# Designing a minibinder for a Hamadaea helix-turn-helix regulator

The target was a helix-turn-helix transcriptional regulator from Hamadaea, possibly a single domain of it.

Target sequence: MAHDDCYGFVSDCRIRAVTELLSHTWDPVVLIALRPGPQRRSTLITAIGDISDKALTESLRRLTDRGLVTRTSESTARNVEYRLTPVGASLVQGPLATIGQWAMDHGDELLEPAAA

Starting binder, a 72-residue minibinder: MEIEELIKTVKKYRREVAKLADKASDEQKSIIMIVMIATYYHFFLDGPENPKALKKIIRLLKKLIEKLKKSQ

The predicted pose of the binder on its target:
């Protein structure tokens, strides 16, 4: 049972990174919070609210590992900032924006029982 | 309905959703994620300075909370 390849229905591991983004509640939120530009960890916690230190750490690790977020290359330990990579920014500006707007437009329908 | 009160209400409801999400089924987690994307995206884009956006966000969060409580 080889697990290192992304071979199967979808042959591109980058496509799997997108679907796995939607498997973790906080990952899209962290990406969205980085839209204005580079942010320190403390700023992200304040901006998002109700995210634990552990959840934010895990989210940033996953997003960095998948190439959606990067740490500043010039960081001292005291000045570490996170920012969107070009692919991460594209996800925020494209799919996440579309999902967000769609849910604002149709959220009432999604959250109501179907009519009899 | 001052902007500050609307922001406080959004944060209150987001906190309640986070608590309910701990008990949510996989199906419920999908709708939670969609609503969280919507509410965070539009909060950062349009509110905290836009009362119309904040009111829409509050409406969505209230409906989600009500739906989750009926299932739990």
């Amino acid at each position: 049972m080889a697990h290192d390849d992304c071979y199967g229905f979808v042959s591109d591991c980058r496509i799997r990174a997108v679907t796995e983004l939607l498997s973790h509640t906080w990952d899209p939120v962290v990406l969205i919070a980085l839209r204005p530009g580079p942010q320190r960890r403390s700023t992200l916690i304040t901006a998002i609210g109700d995210i634990s230190d552990k959840a934010l750490t895990e989210s940033l690790r996953r997003l960095t590992d998948r190439g959606l977020v990067t740490r500043t290359s010039e960081s001292t330990a005291r000045n570490v900032e996170y920012r969107l990579t070009p692919v991460g920014a594209s996800l925020v500006q494209g799919p996440l924006a579309t999902i967000g707007q769609w849910a604002m437009d149709h959220g009432d329908e999604l959250l109501e029982p179907a009519a009899a | 309905m001052e902007i500050e009160e609307l922001i406080k209400t959004v944060k209150k409801y987001r906190r309640e959703v986070a608590k309910l999400a701990d008990k949510a089924s996989d199906e419920q987690k999908s709708i939670i994620m969609i609503v969280m994307i919507a509410t965070y995206y539009h909060f950062f884009l349009d509110g905290p300075e836009n009362p119309k956006a904040l009111k829409k966000i509050i409406r969505l969060l209230k409906k989600l909370i009500e739906k989750l409580k009926k299932s739990q």

The target's site was largely helical, taking in L22 to R35, A47 to I51 and V92 to E112. The starting binder laid its second helix and the following loop across this surface. Its first helix reached target D50, and its third ran along target M104 to E112. All structures and binding effects described here were computed, not measured.

Each variant was made from the template, the best design up to that point, and compared with it.

## Y40→F + L60→I

Y40→F + L60→I was predicted to bind far worse and was discarded. In helix 2, phenylalanine still touched target V29 and I48 but lacked tyrosine's hydrogen bond to the I48 backbone. In helix 3, isoleucine kept target M104 and lost G107. New hydrogen bonds elsewhere evidently did not compensate, and either change could have been responsible.

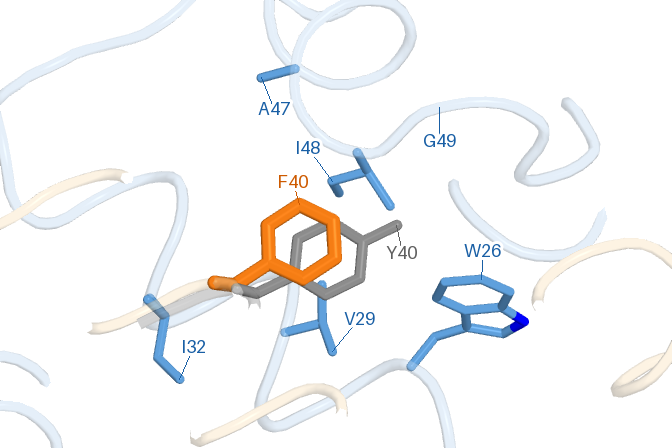
Y40→F near target V29, I32 and I48, with the old side chain gray, the new one orange and target residues blue. The close-ups each come from a single predicted structure, whose polar contacts are dashed; a bond that most other predictions lack is treated as absent in the text.

## A18→V

A18→V was predicted to leave binding about the same. This helix 1 alanine had no consistent target contact, whereas valine reached target W26. The added hydrophobic contact brought no clear benefit, so alanine stayed.

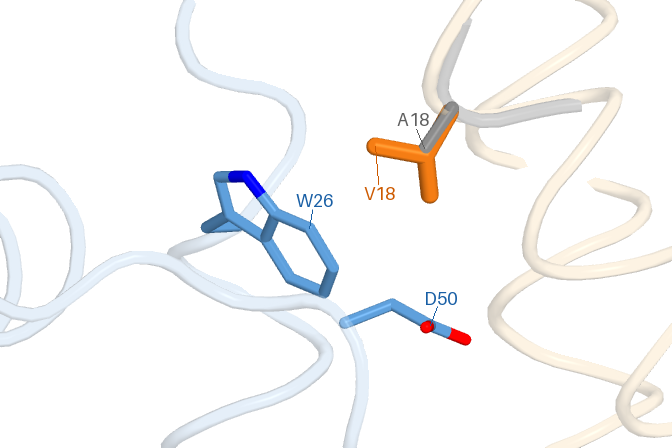
A18→V with target W26 and D50.

## A38→Q + F44→Q + I57→L

The combination A38→Q + F44→Q + I57→L was predicted to destabilize the complex severely and was dropped. Loop residue F44 had covered target I32, A33 and A47, a nonpolar patch that glutamine abandoned. In helix 2, Q38 traded target G100 for A103, while L57 in helix 3 lost target M104. Reduced hydrophobic burial was a plausible cause, though no change was isolated.

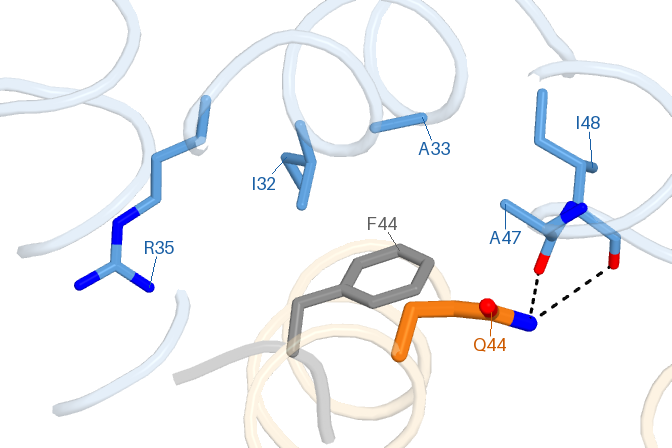
F44→Q near target I32, A33 and A47.

## R15→K + A38→K

R15→K + A38→K was predicted to impair binding greatly, leaving the template unchanged. No reliable bound arrangement emerged. Lysine preserved the charge with which R15, in helix 1, had paired with target D50. The more drastic change put a long, charged chain where alanine had nestled against target G100 and M104.

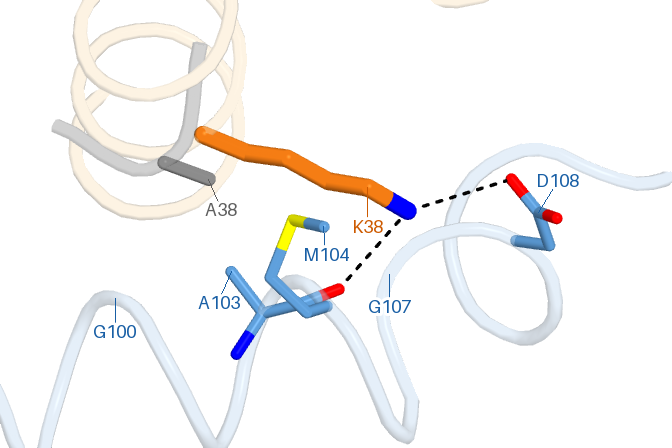
A38→K beside target G100, A103 and M104.

## A38→E

On its own, A38→E was predicted to bind much worse, and it was rejected. The binder could not be placed with confidence. Target G100 has no side chain, allowing a close approach that probably left little room for glutamate and no partner for its charge.

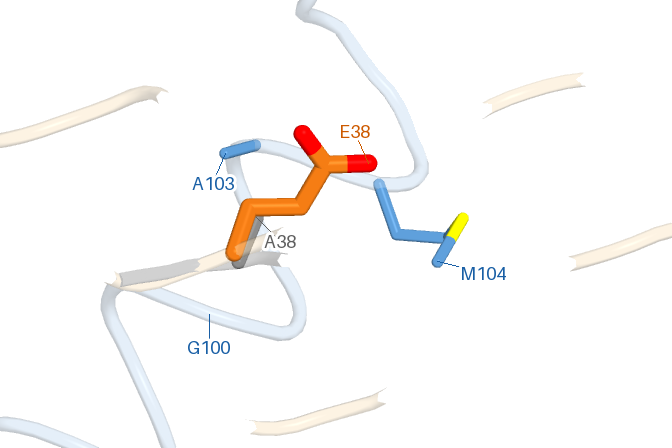
A38→E facing target G100, A103 and M104.

## I34→L + Y41→G + L60→E

A large loss of binding was predicted for I34→L + Y41→G + L60→E, which was set aside. Its docking was uncertain. Helix 2 residue I34 had touched target I99, and loop residue Y41 had contacted target I32, R35 and A97. Glycine removed that ring, while glutamate brought charge to L60's place against target M104 and G107, near acidic D108. Either could have been costly.

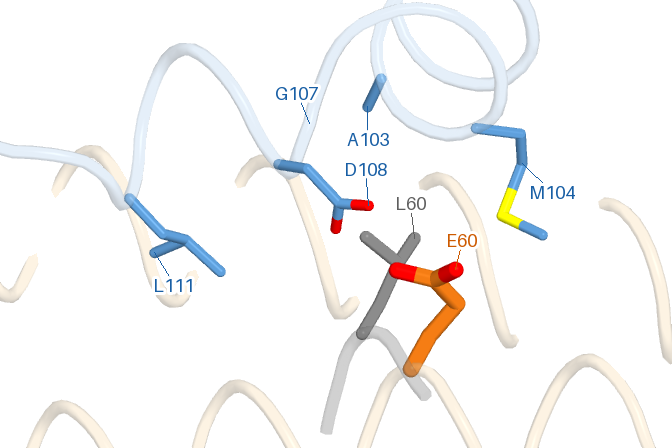
L60→E near target M104, G107 and D108.

## M36→R + A38→E

M36→R + A38→E was predicted to destabilize the complex strongly, so the template stood. No dependable binding geometry was found. In helix 2, arginine replaced a methionine that had rested on target W26. Because A38→E alone had already done comparable damage, arginine's own effect remained unknown.

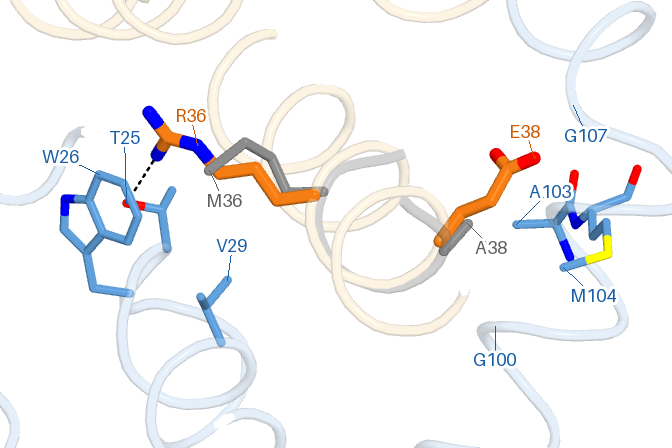
M36→R and A38→E with target W26, G100 and M104.

## A18→S + Y40→L

A18→S + Y40→L was predicted to improve binding and became the template. Serine added a hydrogen bond to the backbone of target G49. Leucine gave up target I48, including the hydrogen bond, kept V29 and gained I32 and A33, a nonpolar surface suited to an aliphatic chain. Binder R14 gained contacts with target A47 and I48, while binder R15 lost its salt bridge.

Neither change could be credited alone, but tyrosine's hydrogen bond was evidently dispensable in this setting.

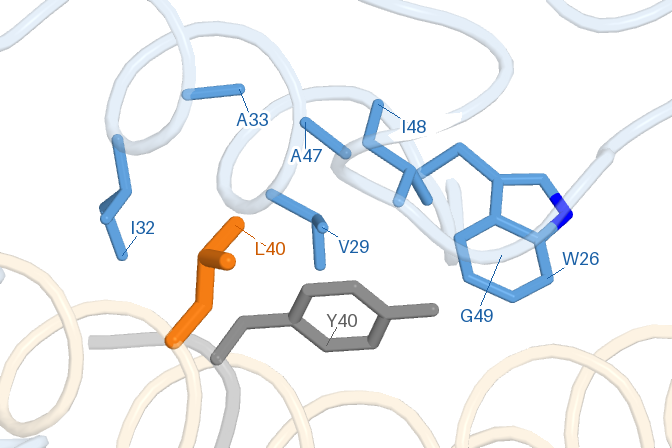
Y40→L among target V29, I32, A33 and I48.

## I31→Y + I37→E + L60→G

With I31→Y + I37→E + L60→G, binding was predicted to be far worse, and none was kept. The complex had no trustworthy arrangement. In helix 2, I31 had only grazed target L111, but I37 had sat among target P28, I32 and I99, an unfavorable setting for a charge. Glycine also removed the side chain covering target M104 and G107. These last two changes were the likelier causes.

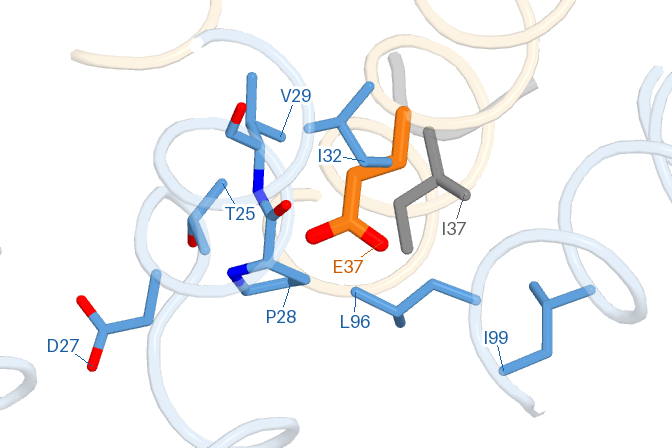
I37→E, laid onto the template's pose, near target P28, I32 and I99.

## S18→V

S18→V was predicted to stabilize the complex and was carried forward. Valine exchanged serine's hydrogen bond for packing against target W26, I48 and G49. It had made little difference earlier, when it replaced alanine and reached only W26. One possible explanation was that the smaller L40 had left target I48 available.

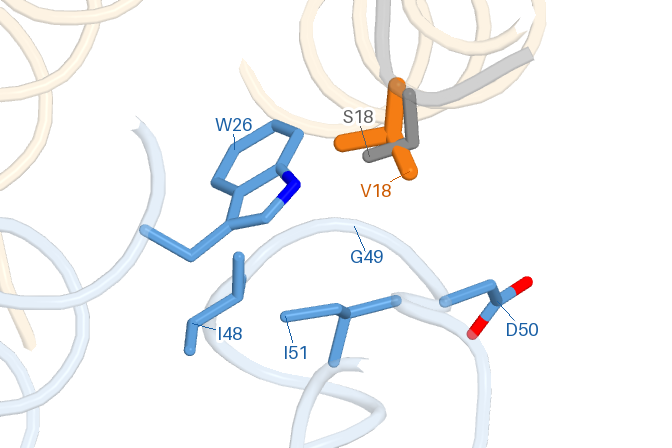
S18→V with target W26, I48 and G49.

## R15→K

No appreciable change in binding was predicted for R15→K, and arginine was retained. Lysine lay against target G49 and D50 just as arginine had. This tolerance suggested that A38→K had been the damaging half of the earlier pair, although the template had since changed.

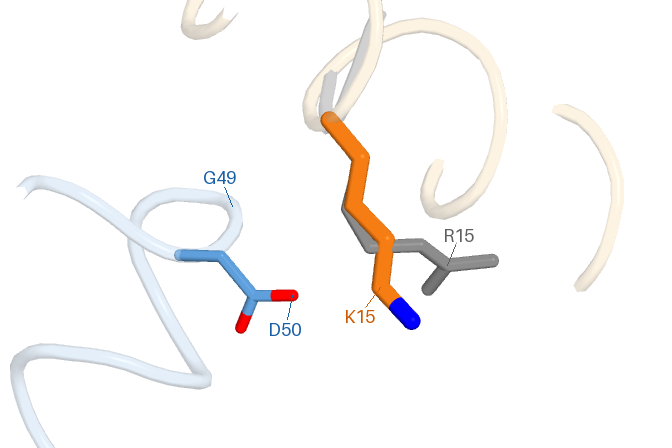
R15→K beside target G49 and D50.

## K12→E + A53→T + I57→K

K12→E + A53→T + I57→K was predicted to bind better, and all three entered the template. Position 12, in helix 1, stayed clear of the target. In helix 3, T53 brushed target M104 as alanine had, and K57 preserved isoleucine's contact with it, presumably through lysine's aliphatic stem.

These contacts did not explain the gain. The binder's loop also changed partners: H42 formed a backbone hydrogen bond to target R35 and F43 reached target Q101, while H42 left target M104 and F44 left target A33.

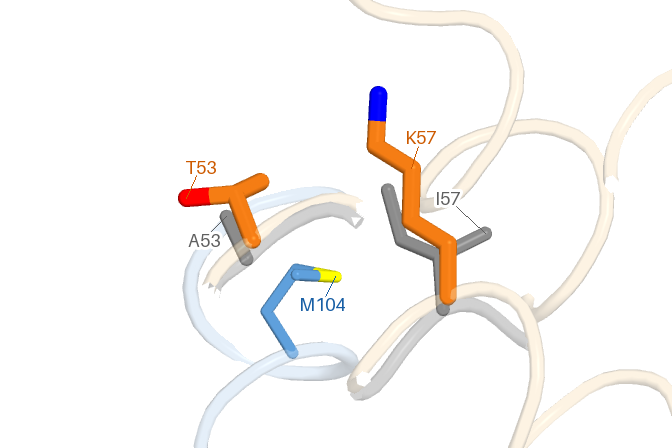
I57→K and A53→T beside target M104.

## A38→N + Y41→E

A38→N + Y41→E was predicted to impair binding and was not adopted. Asparagine held target M104 but lost G100 and A103. Glutamate kept none of tyrosine's contacts with target I32, R35, V92 and A97, and found no lasting partner in R35 despite the opposite charge. Both changes thinned the packing, so either may have contributed.

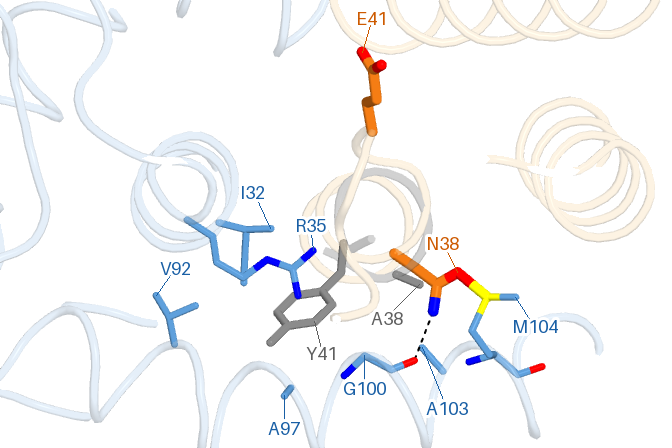
A38→N and Y41→E with target I32, R35, A97, G100 and M104.

## R15→K

On the updated template, R15→K was again predicted to bind about equally well, and arginine remained. Lysine kept target G49 and D50 and now formed a salt bridge with D50. Such a bridge may add little where it competes with water.

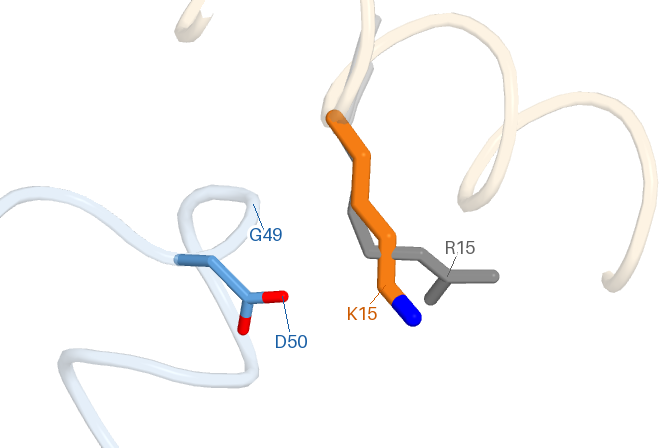
R15→K next to target G49 and D50.

## R14→Q + H42→P

R14→Q + H42→P was predicted to have little effect on binding and was not kept. In helix 1, R14 had only skimmed target A47, I48 and G49, and glutamine skimmed G49 alone. Proline lost the loop's backbone hydrogen bond to target R35, while binder Y41 gained one to the target V92 backbone, perhaps offsetting it.

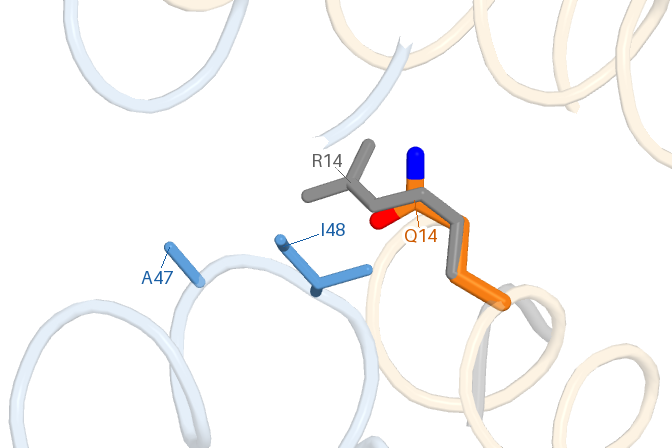
R14→Q near target A47 and I48.

## Q28→L + H42→P + K70→A

Predicted binding was essentially unchanged by Q28→L + H42→P + K70→A, so the template stayed. Binder positions 28 in helix 2 and 70 in helix 3 had no persistent target contact before or after. Proline again removed the hydrogen bond to target R35, suggesting that this bond contributed little.

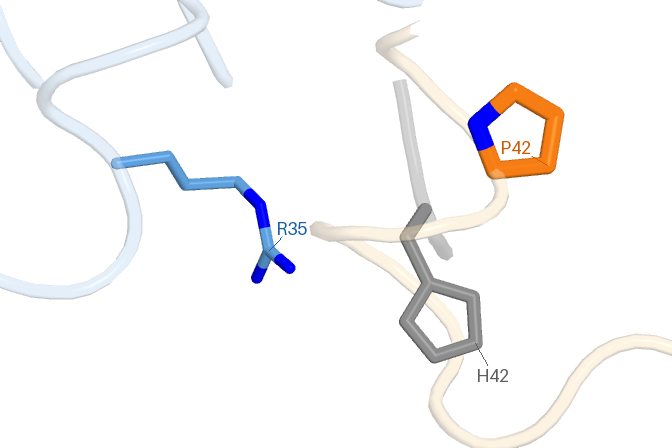
H42→P beside target R35.

## A21→M

A21→M was predicted to bind worse and was discarded. The helix 1 alanine had rested on target W26, and methionine reached target T25 as well. However, binder M36 lost W26 and binder V18 lost target I48. The larger side chain probably crowded its neighbors out of useful packing.

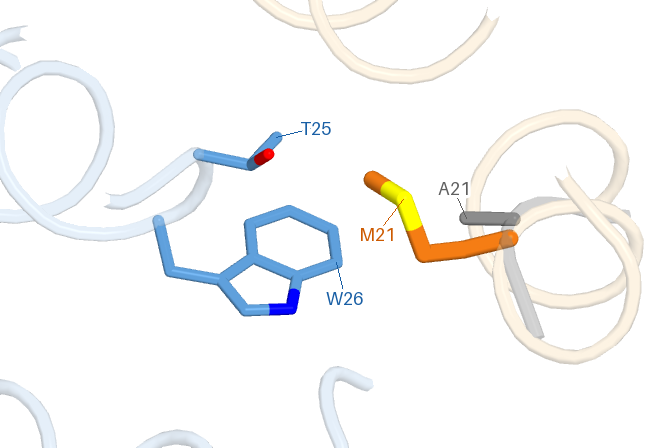
A21→M against target T25 and W26.

## R59→H + L64→F + K67→F

R59→H + L64→F + K67→F was predicted to destabilize the complex, and these helix 3 changes were dropped. Histidine replaced arginine's salt bridge to target D108 with a hydrogen bond. The phenylalanines gained no new partners, with F64 resting on target L111 and F67 merely brushing it. Binder K56 also lost its hydrogen bond to the target M104 backbone, and binder L60 lost D108. Weaker charge pairing or added bulk could have been responsible.

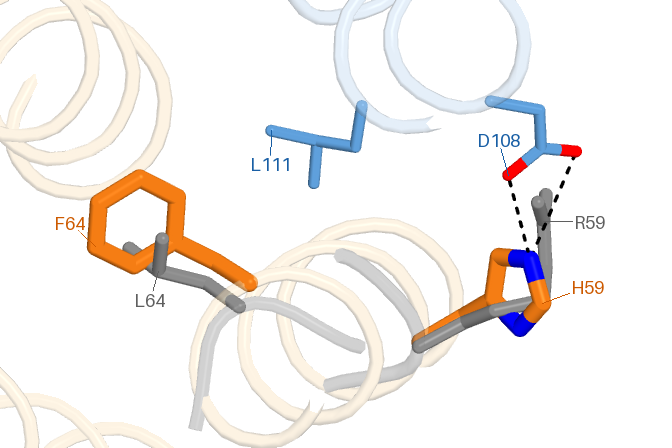
R59→H and L64→F with target D108 and L111.

## The final design

The best design carried K12→E + A18→V + Y40→L + A53→T + I57→K. It was predicted to bind far better than the start, with a confidently modelled interface.

Final sequence: MEIEELIKTVKEYRREVVKLADKASDEQKSIIMIVMIATLYHFFLDGPENPKTLKKKIRLLKKLIEKLKKSQ

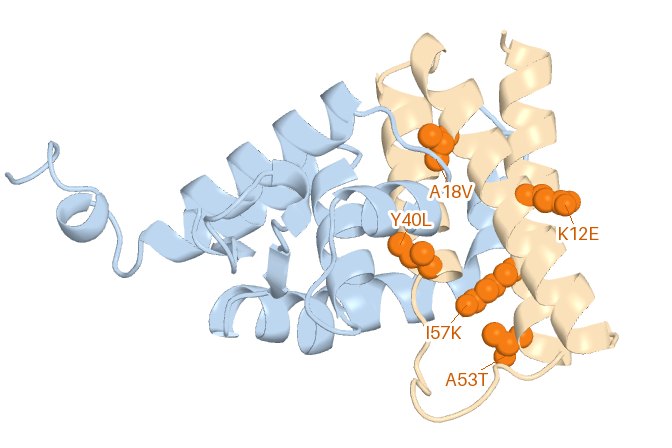
The final complex, with the target pale blue, the binder pale orange and side chains that differ from the start as orange spheres.

## What this target wants from a binder

The predictions favored a hydrophobic core built around binder helix 2. M33, M36 and I37 covered target L22, W26, P28 and I99, L40 met target V29, I32 and A33, and aromatic Y41 spanned target I32 to A97. Alongside L40, valine was preferred to serine at position 18, against target W26 and I48.

Small side chains were favored at binder position 38, facing target G100, and position 21, facing target W26. In helix 3, the predictions supported keeping L60 on target M104, L64 on target L111, and positive R59 and K63 opposite target D108 and E112, though none was tested alone. Binder positions 14, 15, 28, 42 and 70 tolerated the changes tried.

The predictions argued most directly against glutamate at binder position 38 and methionine at 21. Combined changes also cautioned against other large residues at 38, charge at 37 or 60, and removing the rings at 41 and 44. An added contact did not reliably improve predicted binding, and it could come at the expense of neighboring packing.